# Fitting a nanobody to a mixed protein surface

How do you grip a surface that is oily in some places and polar in others? This site on 6-carboxy-5,6,7,8-tetrahydropterin synthase combines hydrophobic helices, a strand and loops bearing arginines. Covering the oily parts pays, but burying a polar group without a partner costs energy.

Target sequence: MPIIRATRYHDISCGHRVVDHEGKCQFLHGHNYRVHFHCEADALDHLGRIIDFGVIKSTLCQWLEDNWDHRMVLWHRDPLLPALLVIEPSIVTVPFNPTAENIAAHLLTVVGPQVLPPTVRLVRVVVDETRKCSCEAAI

Starting nanobody: QLQLVESGGGLVQAGGSLRLSCTASGSVTSMGWFRQGPGKEREFVAYIVLDNGIIYYADSVKGRFTISRDNAKNTLYLQMNSLKSEDTAVYYCAAIGDLPNSRLVWGKGTRVTVSS

Co-folded model of the target and the binder:
């Protein structure tokens, strides 16, 4: 039996840094992230679909729009936070150092189960950080 | 939702001491004190990351102010010693909640006046 997946991507502009990074990623900077969501289901629906692609848009993609798009996203342990929060109180914090790997894992294991219908599973998240570099988390 | 209640402000003479308190209504990952003096911009004073206990102080208060926490009461303290007239400000408690995408929440502030 073939594996059948429905896939949609979503783009966000996001600022961040990687605390204690050896190189330039230690400084505040941004990416145009492309996030690919790969979904499976136990069975196809009555129209032969895993999920309507509009539902992927209104759940997973909308979560990115509402939460991270055009935001500075920083680890809650980031030592720069006290100074930055005086200037930019709209900073969004996350409980992990915001590497592409941790971002992918968070979307896969936390956001997916929270926003998708119970009959649909998010099984793979690919985060394109640049045109040449990406990270993946999969079940 | 997350609410912060400060107390402990008042009038004190230079060289004196004062202790501020801030109680949070919910779970937080970090808490801190900020202040705004007359005609000045709001500035950072002291900040604690609660899961690892790391504490930051502004240079202007190092050695004079001490931040501490009572976990059972979900309360942050700022012990202010050797107060100077420059410490006159409204002191704000601030905290970040423990959910993903948490943003900074501010208390209403408590006024500290240091007289000469």
């Amino acid at each position: 039996m073939p594996i059948i997946r429905a896939t949609r991507y979503h783009d966000i502009s996001c600022g961040h840094r990687v605390v204690d990074h050896e190189g330039k990623c230690q400084f505040l900077h941004g990416h145009n992230y492309r996030v690919h969501f790969h979904c499976e289901a136990d069975a196809l629906d009555h129209l032969g679909r895993i999920i309507d692609f509009g539902v992927i848009k209104s759940t997973l993609c909308q979560w990115l729009e509402d939460n991270w798009d055009h935001r500075m996203v920083l680890w809650h342990r980031d030592p720069l936070l006290p100074a930055l929060l005086v200037i930019e109180p709209s900073i969004v914090t996350v409980p992990f150092n915001p590497t592409a790997e941790n971002i992918a894992a968070h979307l896969l294991t936390v956001v997916g189960p929270q926003v998708l219908p119970p009959t649909v599973r998010l099984v793979r998240v690919v985060v394109d950080e640049t045109r040449k570099c990406s990270c993946e988390a999969a079940i | 939702q997350l609410q912060l209640v400060e107390s402990g402000g008042g009038l004190v003479q230079a060289g004196g001491s004062l202790r501020l308190s801030c109680t949070a209504s919910g779970s937080v990952t970090s808490m801190g004190w900020f202040r705004q003096g007359p005609g000045k911009e709001r500035e950072f004073v002291a900040y604690i990351v609660l899961d690892n206990g790391i504490i930051y102080y502004a240079d202007s208060v190092k050695g004079r102010f001490t931040i501490s926490r009572d976990n059972a009461k979900n309360t942050l303290y700022l012990q202010m010693n050797s107060l100077k007239s420059e410490d006159t400000a409204v002191y704000y408690c601030a905290a970040i909640g423990d959910l993903p995408n948490s943003r900074l929440v501010w208390g209403k502030g408590t006024r500290v006046t240091v007289s000469s």

All structures and binding changes here are computed, and none has been checked by measurement. Each mutant is built on the best design so far, the incumbent, and compared with it. Numbering is sequential along each chain and follows no antibody scheme.

## 1. Mutant T29V, G97P

T29V with G97P is a predicted gain for binding, and both swaps are kept. Val29 rests against the target's His76, which threonine only grazed. Position 97 has no steady contact either way, though proline may stiffen the binder's loop. Either swap could be responsible.

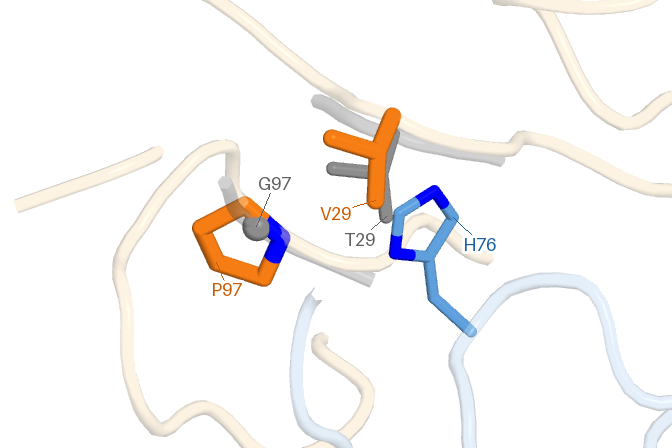
T29V and G97P with target His76; old side chains are gray, new ones orange and target residues blue. Each close-up shows one of several predicted models, with close polar atoms joined by dashes; the text counts only contacts that most of the models share.

## 2. Mutant N101M

N101M appears to impair modelled binding and is dropped. The binder's Asn101 hydrogen-bonds to target Asn67 and Trp68. Methionine touches target Trp63, Asn67 and Val92 but makes neither bond, suggesting that extra packing cannot replace polar partners here.

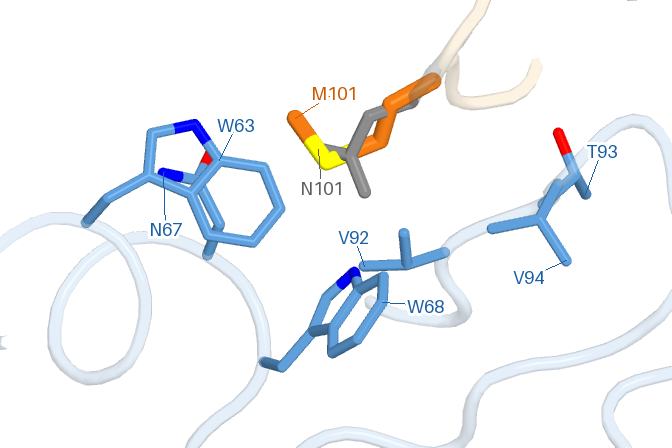
N101M among target Trp63, Asn67, Trp68 and Val92.

## 3. Mutant N52D, N101T, S102K

With N52D, N101T and S102K on the binder, predicted affinity decreases sharply, so the incumbent stays. The mutant cannot be placed reliably. It replaces two hydrogen-bonding residues, Asn101 and Ser102, the latter paired with target Thr93, but the cause remains uncertain.

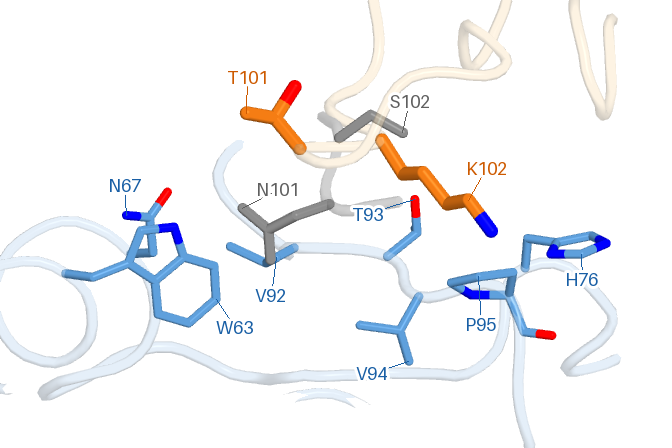
N101T and S102K laid onto the incumbent's pose, near target Trp63, Asn67 and Thr93.

## 4. Mutant N101G, S102A

Where N101G and S102A are made, computed affinity falls steeply, and neither is kept. No trustworthy pose emerges. The swaps remove the amide that bonds to target Asn67 and Trp68 and the hydroxyl that bonds to target Thr93, a plausible double cost.

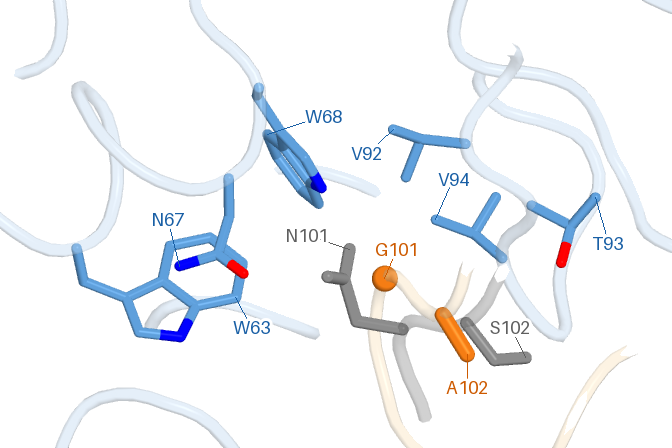
N101G and S102A beside target Asn67, Trp68 and Thr93.

## 5. Mutant I96W

With I96W, binding drops heavily, per the model. The binder's Ile96 sits against Thr93 on the target's strand. Tryptophan may be too bulky for that space, although there is no dependable pose to confirm it. Isoleucine stays.

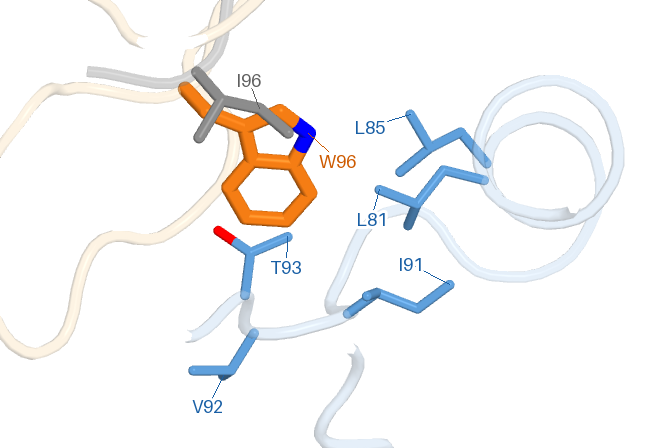
I96W near target Leu81, Leu85 and Thr93.

## 6. Mutant Y56R, N101D, L104N

The combination of Y56R, N101D and L104N seems to help predicted binding greatly and becomes the incumbent. Asp101 nestles among target Trp63, Trp68 and His106, hydrogen-bonding to the last two, whereas asparagine bonded to Asn67 and Trp68. Its backbone also pairs with that of target Thr93.

Arg56 keeps tyrosine's contact with target Pro79 but loses Pro82, and Asn104 touches target Leu85 as leucine did. Position 101 changes its contacts most, but the credit cannot be divided among three simultaneous swaps.

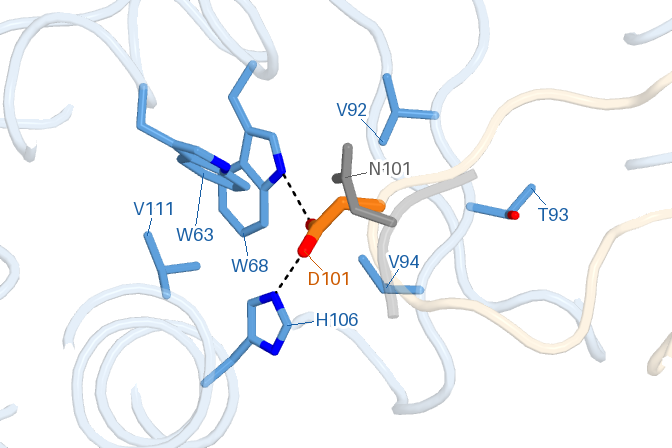
N101D with target Trp63, Trp68, Thr93 and His106.

## 7. Mutant V29S, I96L

V29S with I96L is a large predicted loss, and both are discarded. In the incumbent, Val29 and Ile96 both lean on target His76, with Ile96 also reaching Thr93. A polar serine and a differently branched leucine might loosen this cluster, but the mutant's pose is unresolved.

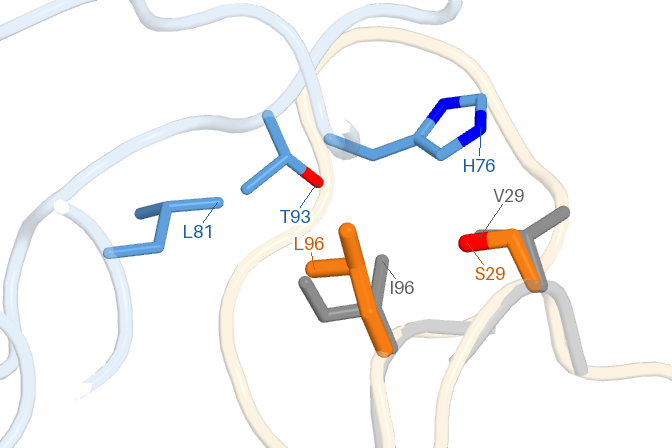
V29S and I96L laid onto the incumbent's pose, with target His76, Leu81 and Thr93.

## 8. Mutant V49I, R103Y

V49I with R103Y appears to impair computed binding severely, leaving the incumbent in place. The binder's Val49 only brushes target His76 and Arg77, while its Arg103 touches target Ser90 and lies near the like-charged Arg71. Tyrosine would remove that repulsion, so the old contacts do not explain the loss, and no reliable new pose is available.

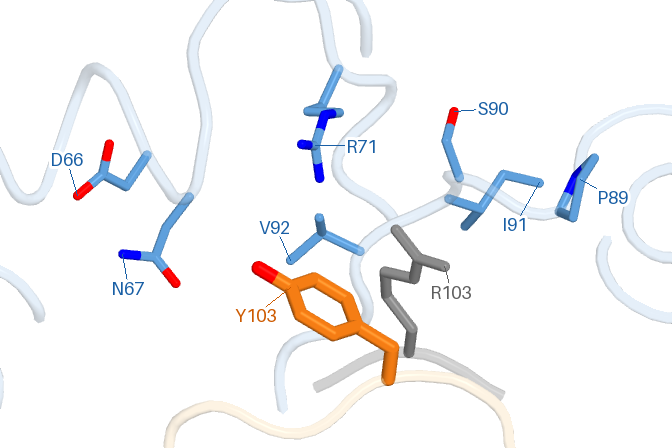
R103Y laid onto the incumbent's pose, near target Arg71 and Ser90.

## 9. Mutant N52D, R56Y, D101N

With N52D, R56Y and D101N on the binder, predicted affinity falls far below the incumbent's, and none is kept. Asn101 returns to bonding with target Asn67 and Trp68, giving up His106 and the Thr93 backbone. Asp52 makes less contact with target Arg77 than asparagine did, while Tyr56 regains target Pro82. Any of the three could contribute.

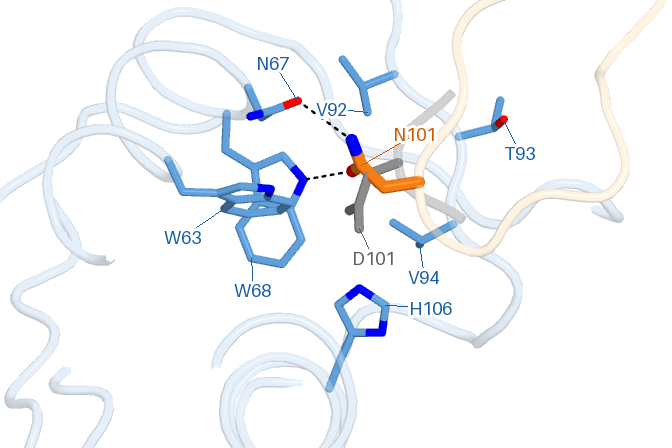
D101N with target Asn67, Trp68, Thr93 and His106.

## 10. Mutant N104A

Where N104A is made, modelled affinity climbs, giving a new incumbent. Both side chains touch Leu85 on a target helix. Alanine probably suits this oily neighbor better because it has no amide to pull away from water.

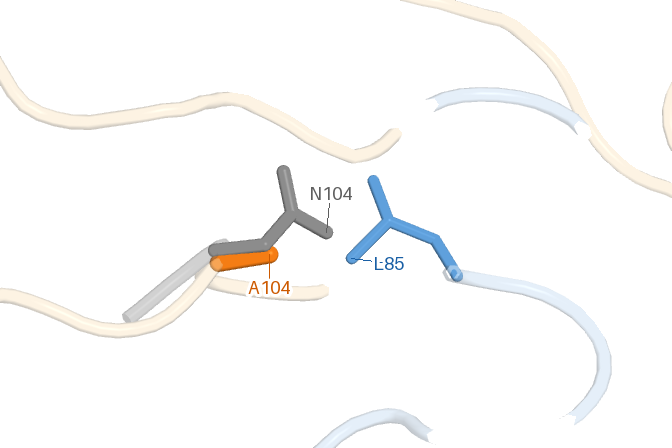
N104A against target Leu85.

## 11. Mutant D101N

With D101N alone, binding holds steady, per the model, and the incumbent keeps aspartate. This time Asn101 preserves the hydrogen bonds to target Trp68, His106 and the Thr93 backbone. That network seems to matter more than the negative charge.

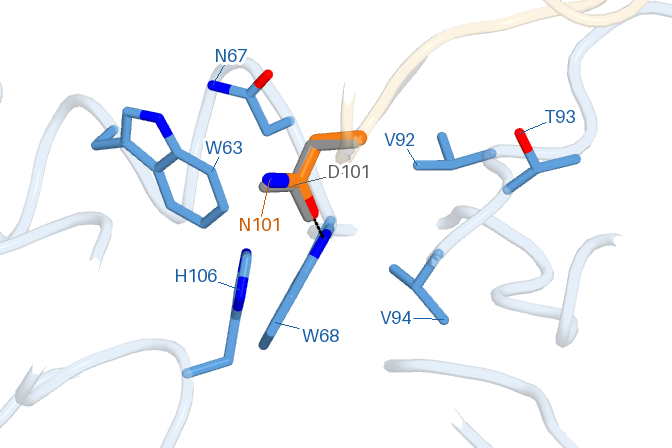
D101N among target Trp63, Trp68, Thr93 and His106.

## 12. Mutant D51L

D51L seems to hurt predicted binding badly and is rejected. The binder's Asp51 forms a salt bridge with Arg77 in a target loop. Leucine still touches that arginine but cannot balance its charge, which likely explains the loss.

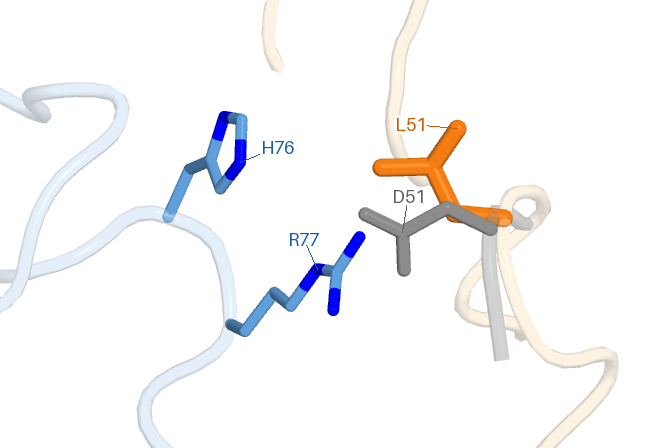
D51L beside target His76 and Arg77.

## 13. Mutant R56Y, P100R

R56Y with P100R is a large computed loss, so the incumbent stands. The binder's Pro100 lies against target Pro95 and His106, whereas Arg100 finds no steady partner, and neighboring Asp101 loses its bond to target Trp68. Position 56 touches target Pro79 either way. The contacts point toward P100R, but R56Y cannot be cleared.

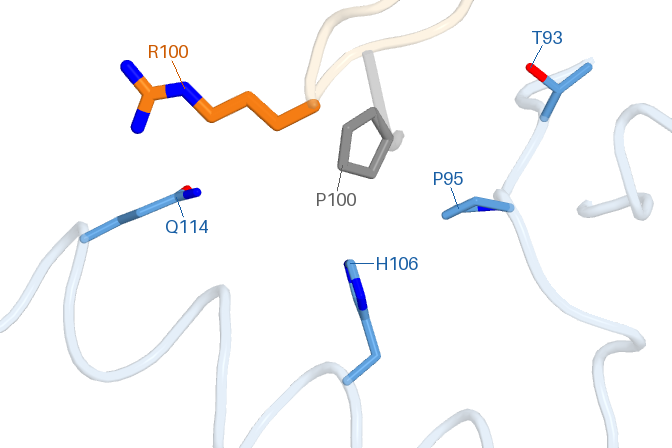
P100R near target Pro95 and His106.

## 14. Mutant I96V, S102G, R103Y

Together, I96V, S102G and R103Y appear to impair modelled binding greatly, and all are dropped. Val96 and Gly102 retain their contacts with target Thr93, and Tyr103 adds hydrogen bonds to target Arg71 and the Asn67 backbone. However, the binder's Asp101 loses its backbone bond to Thr93, and its Pro100 leaves target Pro95 for Val110. The loop may have shifted unfavorably.

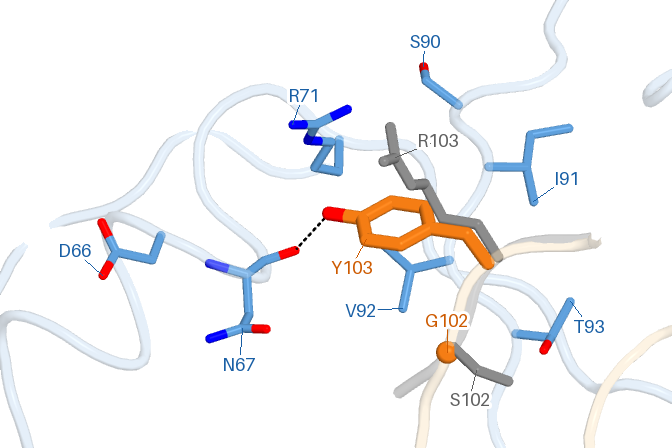
R103Y and S102G with target Asn67, Arg71 and Thr93.

## 15. Mutant R103G

With R103G on the binder, predicted affinity roughly matches the incumbent's, and arginine stays. Glycine gives up contacts with target Ser90 and Val92 and merely grazes Ile91, but it also removes a positive charge near target Arg71. The effects may cancel.

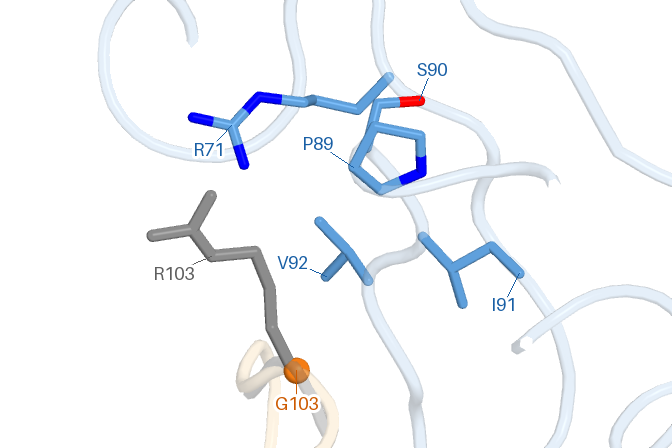
R103G near target Arg71, Ser90, Ile91 and Val92.

## What this target wants

The best design is mutant 10, which carries T29V, Y56R, G97P, N101D and L104A relative to the start and is predicted to bind far better.

Final sequence: QLQLVESGGGLVQAGGSLRLSCTASGSVVSMGWFRQGPGKEREFVAYIVLDNGIIRYADSVKGRFTISRDNAKNTLYLQMNSLKSEDTAVYYCAAIPDLPDSRAVWGKGTRVTVSS

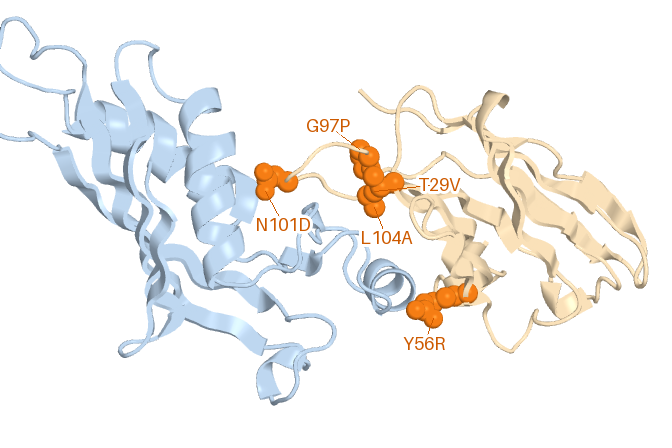
The final complex, with the target pale blue, the binder pale orange and changed side chains as orange spheres.

The predictions favor a binder loop whose backbone at 101 and 102 pairs with target Thr93, with aspartate or asparagine at 101 bonding to target Trp68 and His106. They also favor aspartate at binder position 51, facing target Arg77.

Around these polar anchors, the preferred packing is compact: isoleucine at binder position 96, and alanine over asparagine at 104. The binder's Phe34, Phe44 and Tyr47 cover target Pro82. Its Val29, Arg56, Pro97, Pro100 and Ser102 belong to the best combination, though none is tested alone, while Arg103 appears dispensable.

The swaps to avoid put hydrophobic side chains at 51 or 101, or great bulk at 96. Tyrosine at 103 also deserves caution, since both combinations containing it are predicted to bind far worse.